# Nanobody swaps against a tRNA methyltransferase

The target is tRNA1(Val) (adenine(37)-N6)-methyltransferase from Cytophagales.

Target sequence: MNPAPAPKRQKNTFFQFKQFRVEQERCALKVCTDACTLGAWAPVDNVATALDIGTGTGLLALMLAQRAPQARIDAVELEADAAAQARDNVRHSPWAERIQVHAESIQAFAARTSTRYDLIVSNPPFYQNSLRSPGTARRAALHGDTLPLATLAQLATDLLQPAGRLAVLLPPGEAVSVATLLREHGWFPVKRLYLHEREEAPCLRHLQLFCRDRRGVQEETLYVRTAAQHYTDAYRRLLRDFYLIF

Starting nanobody: QVQLVESGGGLVQPGGSLRLSCAASGFTLSDYLMGWFRQDPGKEREFVAALGLSGDNTAYADSVKGRFTISRDNAKNTLYLQMNNPKPEDTAVYYCARGAKDSAVFSDDEIDYWGQGTQVTVSS

Predicted starting complex, target first:
């Protein structure tokens, strides 16, 4: 008698939000808490044009389209299969006419576009190993697996309107590095959000908003859950228009 | 023992109406994210409607907005889907779904119980 087969390994096939659905091969079981936070947190006031760098499944572009009903959104994704998934998610959404997915490198897109943006958002990919060595970073750059942080600073200068804003989600170390590079290019932080899963957990991500005006930084901390494992009121308010449970 | 039992399916004429019920036992329905999905043979299961914990927080697939209404009766511990003006495209097996405790959205990992399904057929 053959032994029973091992349990099937889980693949996530979809995430259903209030107004749209995201299908993808793999995503964190927490519905990509950090990416959803960025999409809900980034400012959309007076945004007519937005750019999502490294769109993946199209999640950020879809969230922006929901929040900014007049905005036209360009979403750039280098990996062809991911870009195809983003196009499918956009096609099935209510906002297909306002979102364009571009399957190319951000450098190629920047070289050909004449559009300048009111808002750029990015949840750039980063290595699983957050303590990068020079060899690891060099190898990843040669394979095109990540967006170099210096490139992001230059892209902000090339692609933003003078009054435009950049919203970036990064781990704490990379967030400090990108803020230094952006400052050298004349982009200054004006808001910063420290994201934690719970009060006692380490800071998971920094969300930072940059613009040309130096106005000092408003800092916030956001906890997803309380010690009792309930969603915090702040998180519920932030994601109310997206999460089915809220 | 958690159970979800759908009823109320059947044949309906275009432009008519039908109400699906999902009787829940083994848990309090208003403590969980609840929803309706449907499936045509050979296709993936499709989201139809969801009801949040407050009962006022609803979401609908674009294809059913304005025609279908999700609701519940807490005294009967029963979820409903009112299907008004059904179209032939609404023909499917309809499933009641419960989200896992504190699930924010529906996903493969976040739906912990499905009903057995009830067939709805809209004549052409």
């Amino acid at each position: 008698m053959n032994p029973a087969p091992a349990p099937k390994r889980q693949k996530n096939t979809f995430f259903q939000f209030k107004q749209f659905r995201v299908e993808q091969e793999r995503c964190a079981l927490k519905v990509c808490t950090d990416a959803c936070t960025l999409g809900a947190w980034a400012p959309v006031d007076n945004v007519a044009t937005a750019l999502d760098i490294g769109t993946g499944t199209g999640l950020l572009a879809l969230m922006l389209a929901q929040r900014a009903p007049q905005a036209r959104i360009d979403a750039v994704e280098l990996e062809a299969d991911a870009a195809a998934q983003a196009r499918d998610n956009v096609r099935h959404s209510p906002w297909a006419e306002r979102i364009q997915v571009h399957a190319e490198s951000i450098q190629a897109f920047a070289a050909r576009t004449s559009t300048r943006y009111d808002l750029i958002v990015s949840n750039p990919p980063f290595y699983q190993n957050s303590l990068r060595s020079p060899g690891t970073a060099r190898r990843a750059a040669l394979h095109g697996d990540t967006l170099p942080l210096a490139t992001l600073a230059q892209l902000a200068t090339d692609l933003l309107q003078p009054a435009g804003r950049l919203a970036v989600l990064l781990p704490p170390g990379e967030a400090v590095s990108v803020a230094t590079l952006l400052r050298e290019h004349g982009w200054f932080p004006v808001k910063r959000l420290y994201l934690h899963e719970r009060e006692e957990a380490p800071c998971l991500r920094h969300l930072q908003l940059f613009c040309r005006d130096r106005r000092g930084v408003q800092e916030e901390t956001l906890y997803v859950r309380t010690a009792a494992q309930h969603y915090t009121d702040a998180y519920r308010r932030l994601l109310r228009d997206f999460y089915l449970i809220f | 023992q958690v159970q979800l039992v759908e009823s109320g399916g059947g044949l309906v004429q275009p432009g008519g109406s039908l109400r699906l019920s999902c009787a829940a036992s083994g848990f309090t329905l208003s403590d969980y994210l609840m929803g309706w999905f449907r499936q045509d043979p050979g296709k993936e299961r499709e989201f139809v409607a969801a009801l949040g914990l407050s009962g006022d927080n609803t979401a609908y697939a674009d294809s059913v907005k304005g025609r279908f209404t999700i609701s519940r009766d807490n005294a009967k511990n029963t979820l409903y889907l009112q299907m008004n003006n059904p179209k032939p495209e609404d023909t499917a097996v309809y499933y009641c779904a419960r989200g896992a405790k504190d699930s924010a959205v529906f996903s493969d990992d976040e739906i912990d119980y499905w009903g057995q399904g009830t067939q709805v057929t809209v004549s052409s």

Every statement about binding here is a prediction drawn from a modeled interface, so neither the structures nor the outcomes are measured.

## 1. N57→M

In the starting design, our first parent, CDR2 residue N57 hydrogen-bonds to target K18 and to the backbone of target F246. With methionine there, computed binding goes down. The mutant has no reliable pose, so one can only infer that a greasy side chain is a poor substitute for the small polar amide. The parent stays.

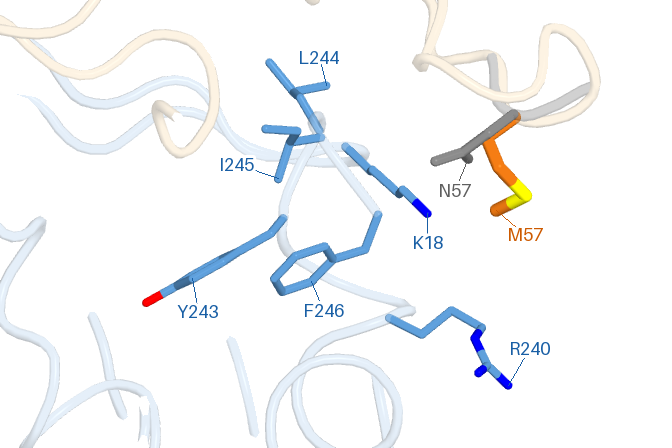
N57→M laid onto the parent's pose, with the old side chain gray, the new one orange, and target residues including K18 and F246 blue. Dashes in these pictures mark polar contacts in a single prediction; a bond that most other predictions lack is treated as absent in the text.

## 2. D108→F

D108, in CDR3, hydrogen-bonds to target T13, including its backbone, and rests against target T13 and F14. Computed binding holds about level, and the swap is not kept.

F108 leans on target Q10 instead. Binder E44, F47 and A59 pick up contacts with target Q10, F14 and Q16, while binder N57 loses its bond to target F246 and binder V105 leaves target Q16. The new packing probably just offsets the losses.

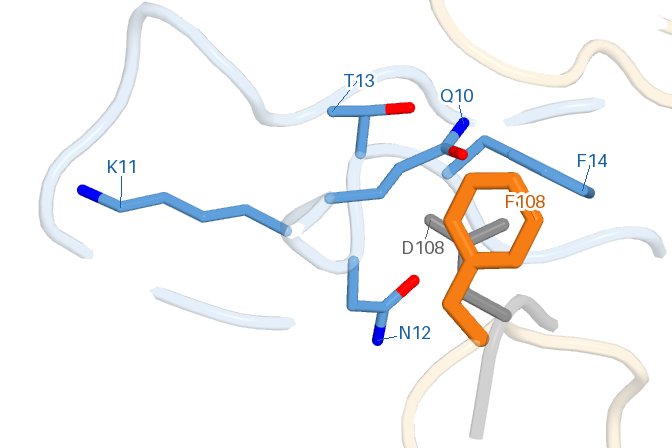
D108→F beside target residues Q10 through F14.

## 3. S107→V

The CDR3 serine lies against target F15. Valine is disfavored by the calculation, so S107 remains. The model cannot place this mutant with confidence; the position may need a hydroxyl, or may lack room for a branched side chain.

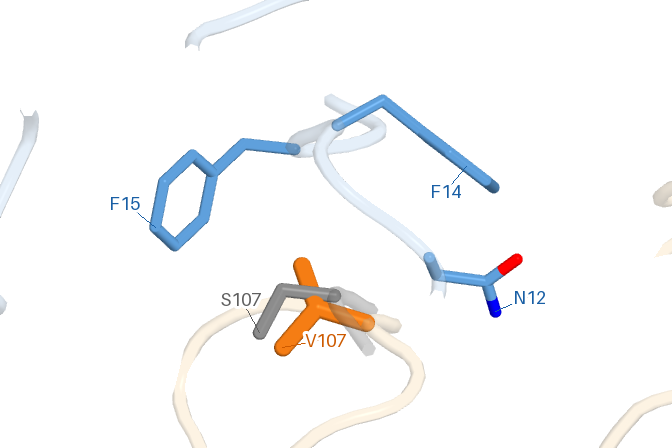
S107→V with target N12, F14 and F15.

## 4. N57→F

This swap puts an aromatic ring where binder N57 bonds to target K18 and the F246 backbone. Computed binding drops, and the parent is unchanged. No dependable pose emerges, but phenylalanine, like methionine, cannot reproduce the amide's hydrogen bonds, which may be the cost.

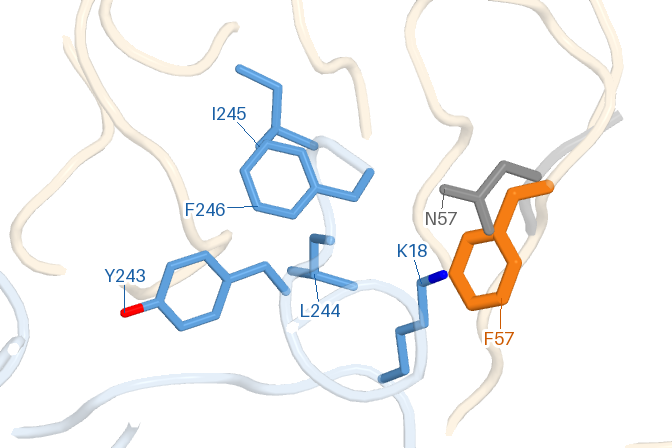
N57→F overlaid on the parent's pose, near target K18 and Y243 through F246.

## 5. D108→N

Binder D108, bonded to target T13 and touching F14, becomes an amide of nearly the same shape. Computed binding goes up, making this the new parent.

N108 still touches target F14 and now hydrogen-bonds to the backbone of target N12 and F14. Asparagine can both donate and accept hydrogen bonds, whereas a charged aspartate side chain only accepts. That likely makes it a better partner for exposed backbone.

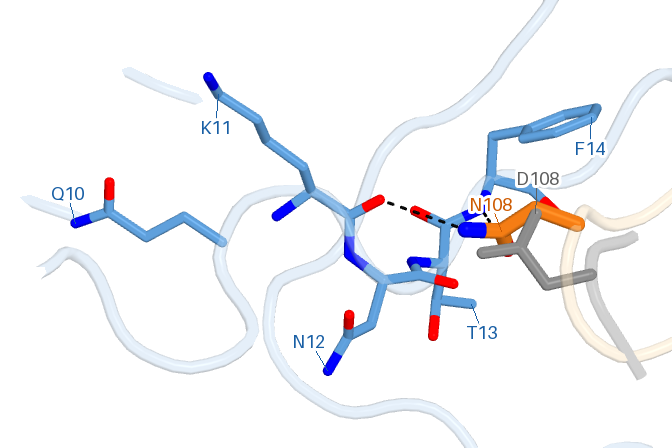
D108→N alongside target Q10 through F14.

## 6. G99→A + A104→P

Both swaps are in CDR3. G99 has no lasting target contact, while A104 sits against target Y231 and Y243 and pairs its backbone with target L244 and I245. The calculation favors the pair, and both are carried forward.

A99 makes no steady contact either. P104 gives up target Y231 but keeps Y243 and the backbone bonds, and binder L53 gains a backbone bond to target L244. Both swaps restrict backbone freedom, so they may hold the loop in its bound shape. Neither is tested alone, so the credit cannot be assigned.

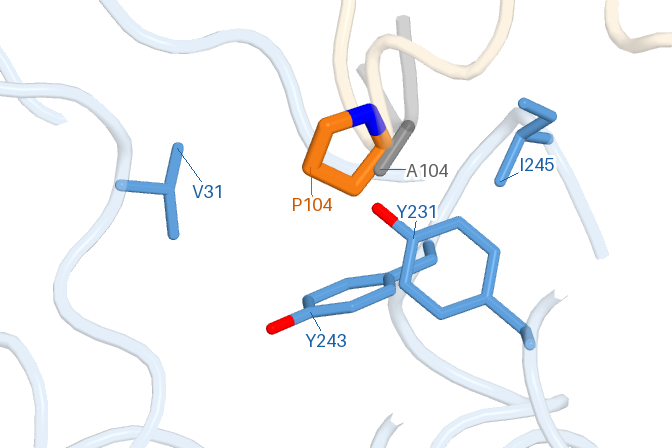
A104→P among target V31, Y231, Y243 and I245.

## 7. P104→Y

Binder P104 nestles against target Y243, its backbone bonded to target L244 and I245. Tyrosine sends computed binding sharply down, and proline stays. There is no trustworthy pose to inspect. Plausibly the ring is too big for a site that takes alanine or proline, and the loop also loses rigidity.

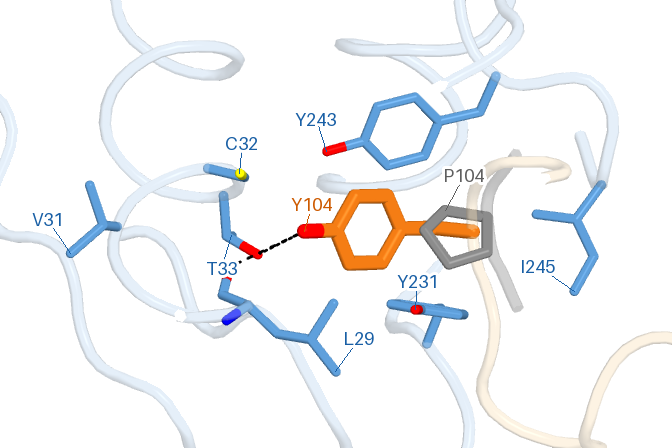
P104→Y with target residues including V31, Y231, Y243 and I245.

## 8. N57→Y

In the current parent, binder N57 simply rests against target K18. The tyrosine mutant is strongly disfavored and is dropped.

Y57 still touches target K18, and binder R45 and W114 gain contact with target P7. These contacts do not explain the loss, though it matches the results for other large side chains here.

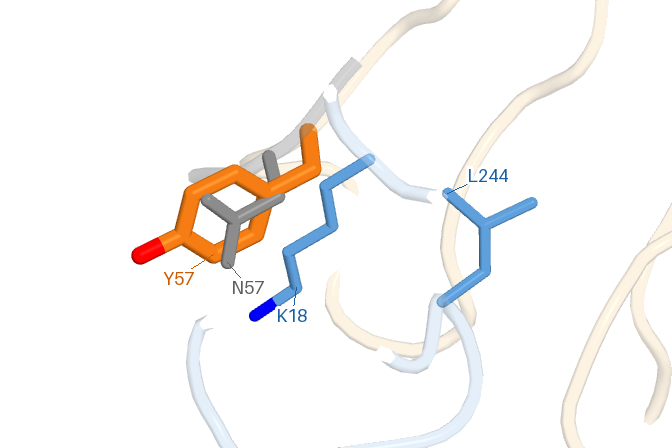
N57→Y next to target K18 and L244.

## 9. L53→Y

CDR2 residue L53 touches target I245 and shares a backbone hydrogen bond with target L244. Computed binding falls, so leucine is retained.

Y53 still reaches target I245, but the backbone bond is gone and the pose shifts. Binder N57 gains a bond to the target L244 backbone, while binder S107 and N108 both lose theirs to the target F14 backbone. Fitting the larger ring seems to disturb the CDR3 contacts as well.

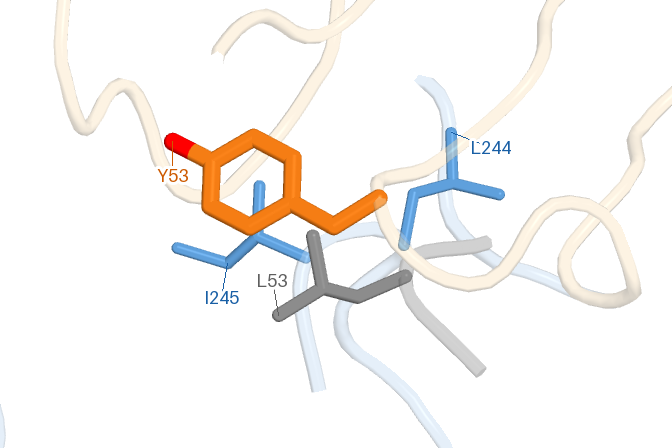
L53→Y with target L244 and I245.

## 10. A59→D + D102→E

A59 in CDR2 lies against target Q16, and D102 in CDR3 bonds through its backbone to target Y231. Together the swaps cut computed binding steeply, and neither is kept.

The mutant's placement is uncertain. A charge at binder position 59 could be costly in a close contact, or the longer glutamate could upset the loop, but the two effects cannot be separated.

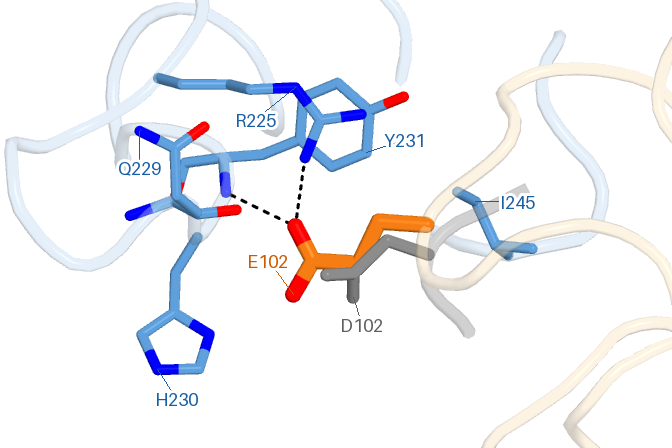
D102→E near target R225, Q229, H230, Y231 and I245.

## 11. N57→L + D109→Y

Binder N57 touches target K18, and CDR3 residue D109 touches target T13. This combination is heavily disfavored by the calculation, leaving the parent as it is. It yields no convincing pose. Earlier results at position 57 make leucine a suspect, though the tyrosine may contribute too.

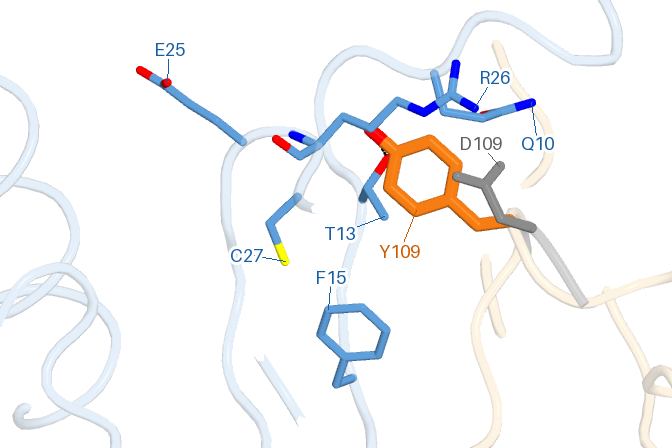
D109→Y with target residues including T13, F15, R26 and C27.

## 12. D109→I

Here binder D109, with its contact to target T13, is changed alone. Computed binding rises, and the mutant becomes the parent.

I109 keeps target T13 and also reaches target F15 and A28. A branched hydrocarbon probably covers this largely nonpolar patch better than a carboxylate, which is costly to pull out of water.

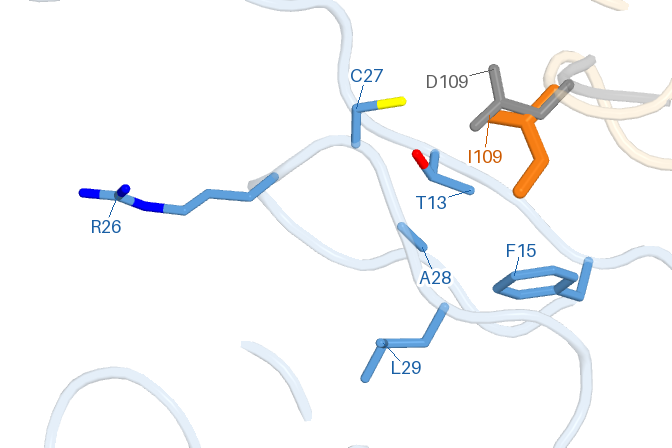
D109→I with target residues including T13, F15 and A28.

## 13. N108→Y

Binder N108 bonds to the backbone of target N12 and F14 and lies against F14. With tyrosine, computed binding goes far down, so N108 stays.

Y108 keeps the packing but makes neither hydrogen bond. Binder L53 also loses its backbone bond to target L244, while binder E44 gains a contact with target N12. Packing apparently cannot replace the amide's hold on the backbone. Phenylalanine broke even earlier, but that was against aspartate, a lower bar.

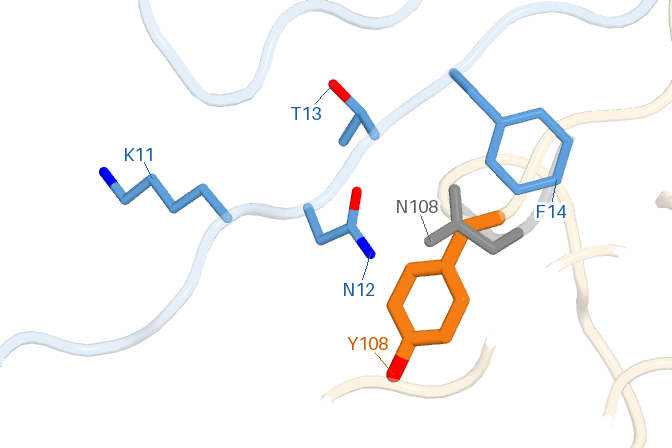
N108→Y beside target K11 through F14.

## 14. N57→D + N108→Y

The same tyrosine swap, removing the amide bonded to target N12 and F14, is joined by an acid where binder N57 touches target K18. The calculation disfavors the pair, though less severely than N108→Y alone, and the parent stands.

D57 forms a salt bridge with target K18. Y108 now rests on target N12, to which the binder R45 backbone also bonds. Binder S107 loses its bond to the target F14 backbone, and binder I109 leaves target T13. The salt bridge may recover part of the tyrosine's cost, but N57→D is never tested alone.

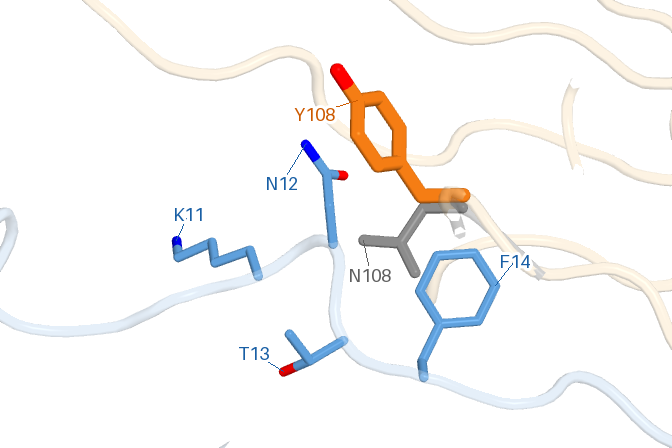
N108→Y in the double mutant, with target K11 through F14.

## The best design and what the target wants

The best design is mutant 12, carrying G99→A + A104→P + D108→N + D109→I. Its computed binding is far above that of the start, and its interface is modeled with confidence.

Final sequence: QVQLVESGGGLVQPGGSLRLSCAASGFTLSDYLMGWFRQDPGKEREFVAALGLSGDNTAYADSVKGRFTISRDNAKNTLYLQMNNPKPEDTAVYYCARAAKDSPVFSNIEIDYWGQGTQVTVSS

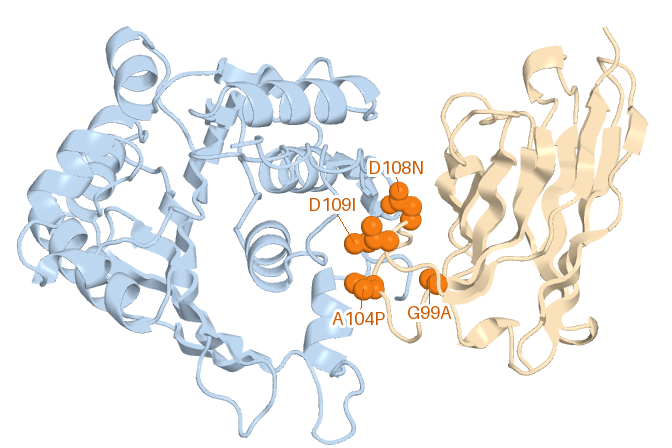
The whole final complex, with the target pale blue, the binder pale orange, and side chains that differ from the start as orange spheres.

CDR3 carries most of the modeled interface. Binder V105 sits among target F15, Q16, F17 and V31, and binder F106 pairs its backbone with target Q16. Binder F37, F47 and F106 all touch target F14. None of these positions is varied, so their importance is inferred from contacts alone.

Along that same target stretch, the predictions favor a small serine at binder position 107, an asparagine at 108 to bond with the backbone, and a hydrophobic isoleucine at 109 to cover target F15 and A28. Around target Y243 through I245, they favor leucine at binder position 53 and a compact residue at 104, with proline doing best when paired with binder A99. Facing target K18, they favor a small polar residue at binder position 57, where asparagine is the supported choice and aspartate remains a possibility.

The predictions argue against large or greasy side chains at binder position 57, valine at 107, tyrosine at 53, 104 or 108, and the combination A59→D + D102→E. Overall, they favor modest side chains that preserve the backbone hydrogen bonds, with hydrophobic surface added where the target offers a matching patch.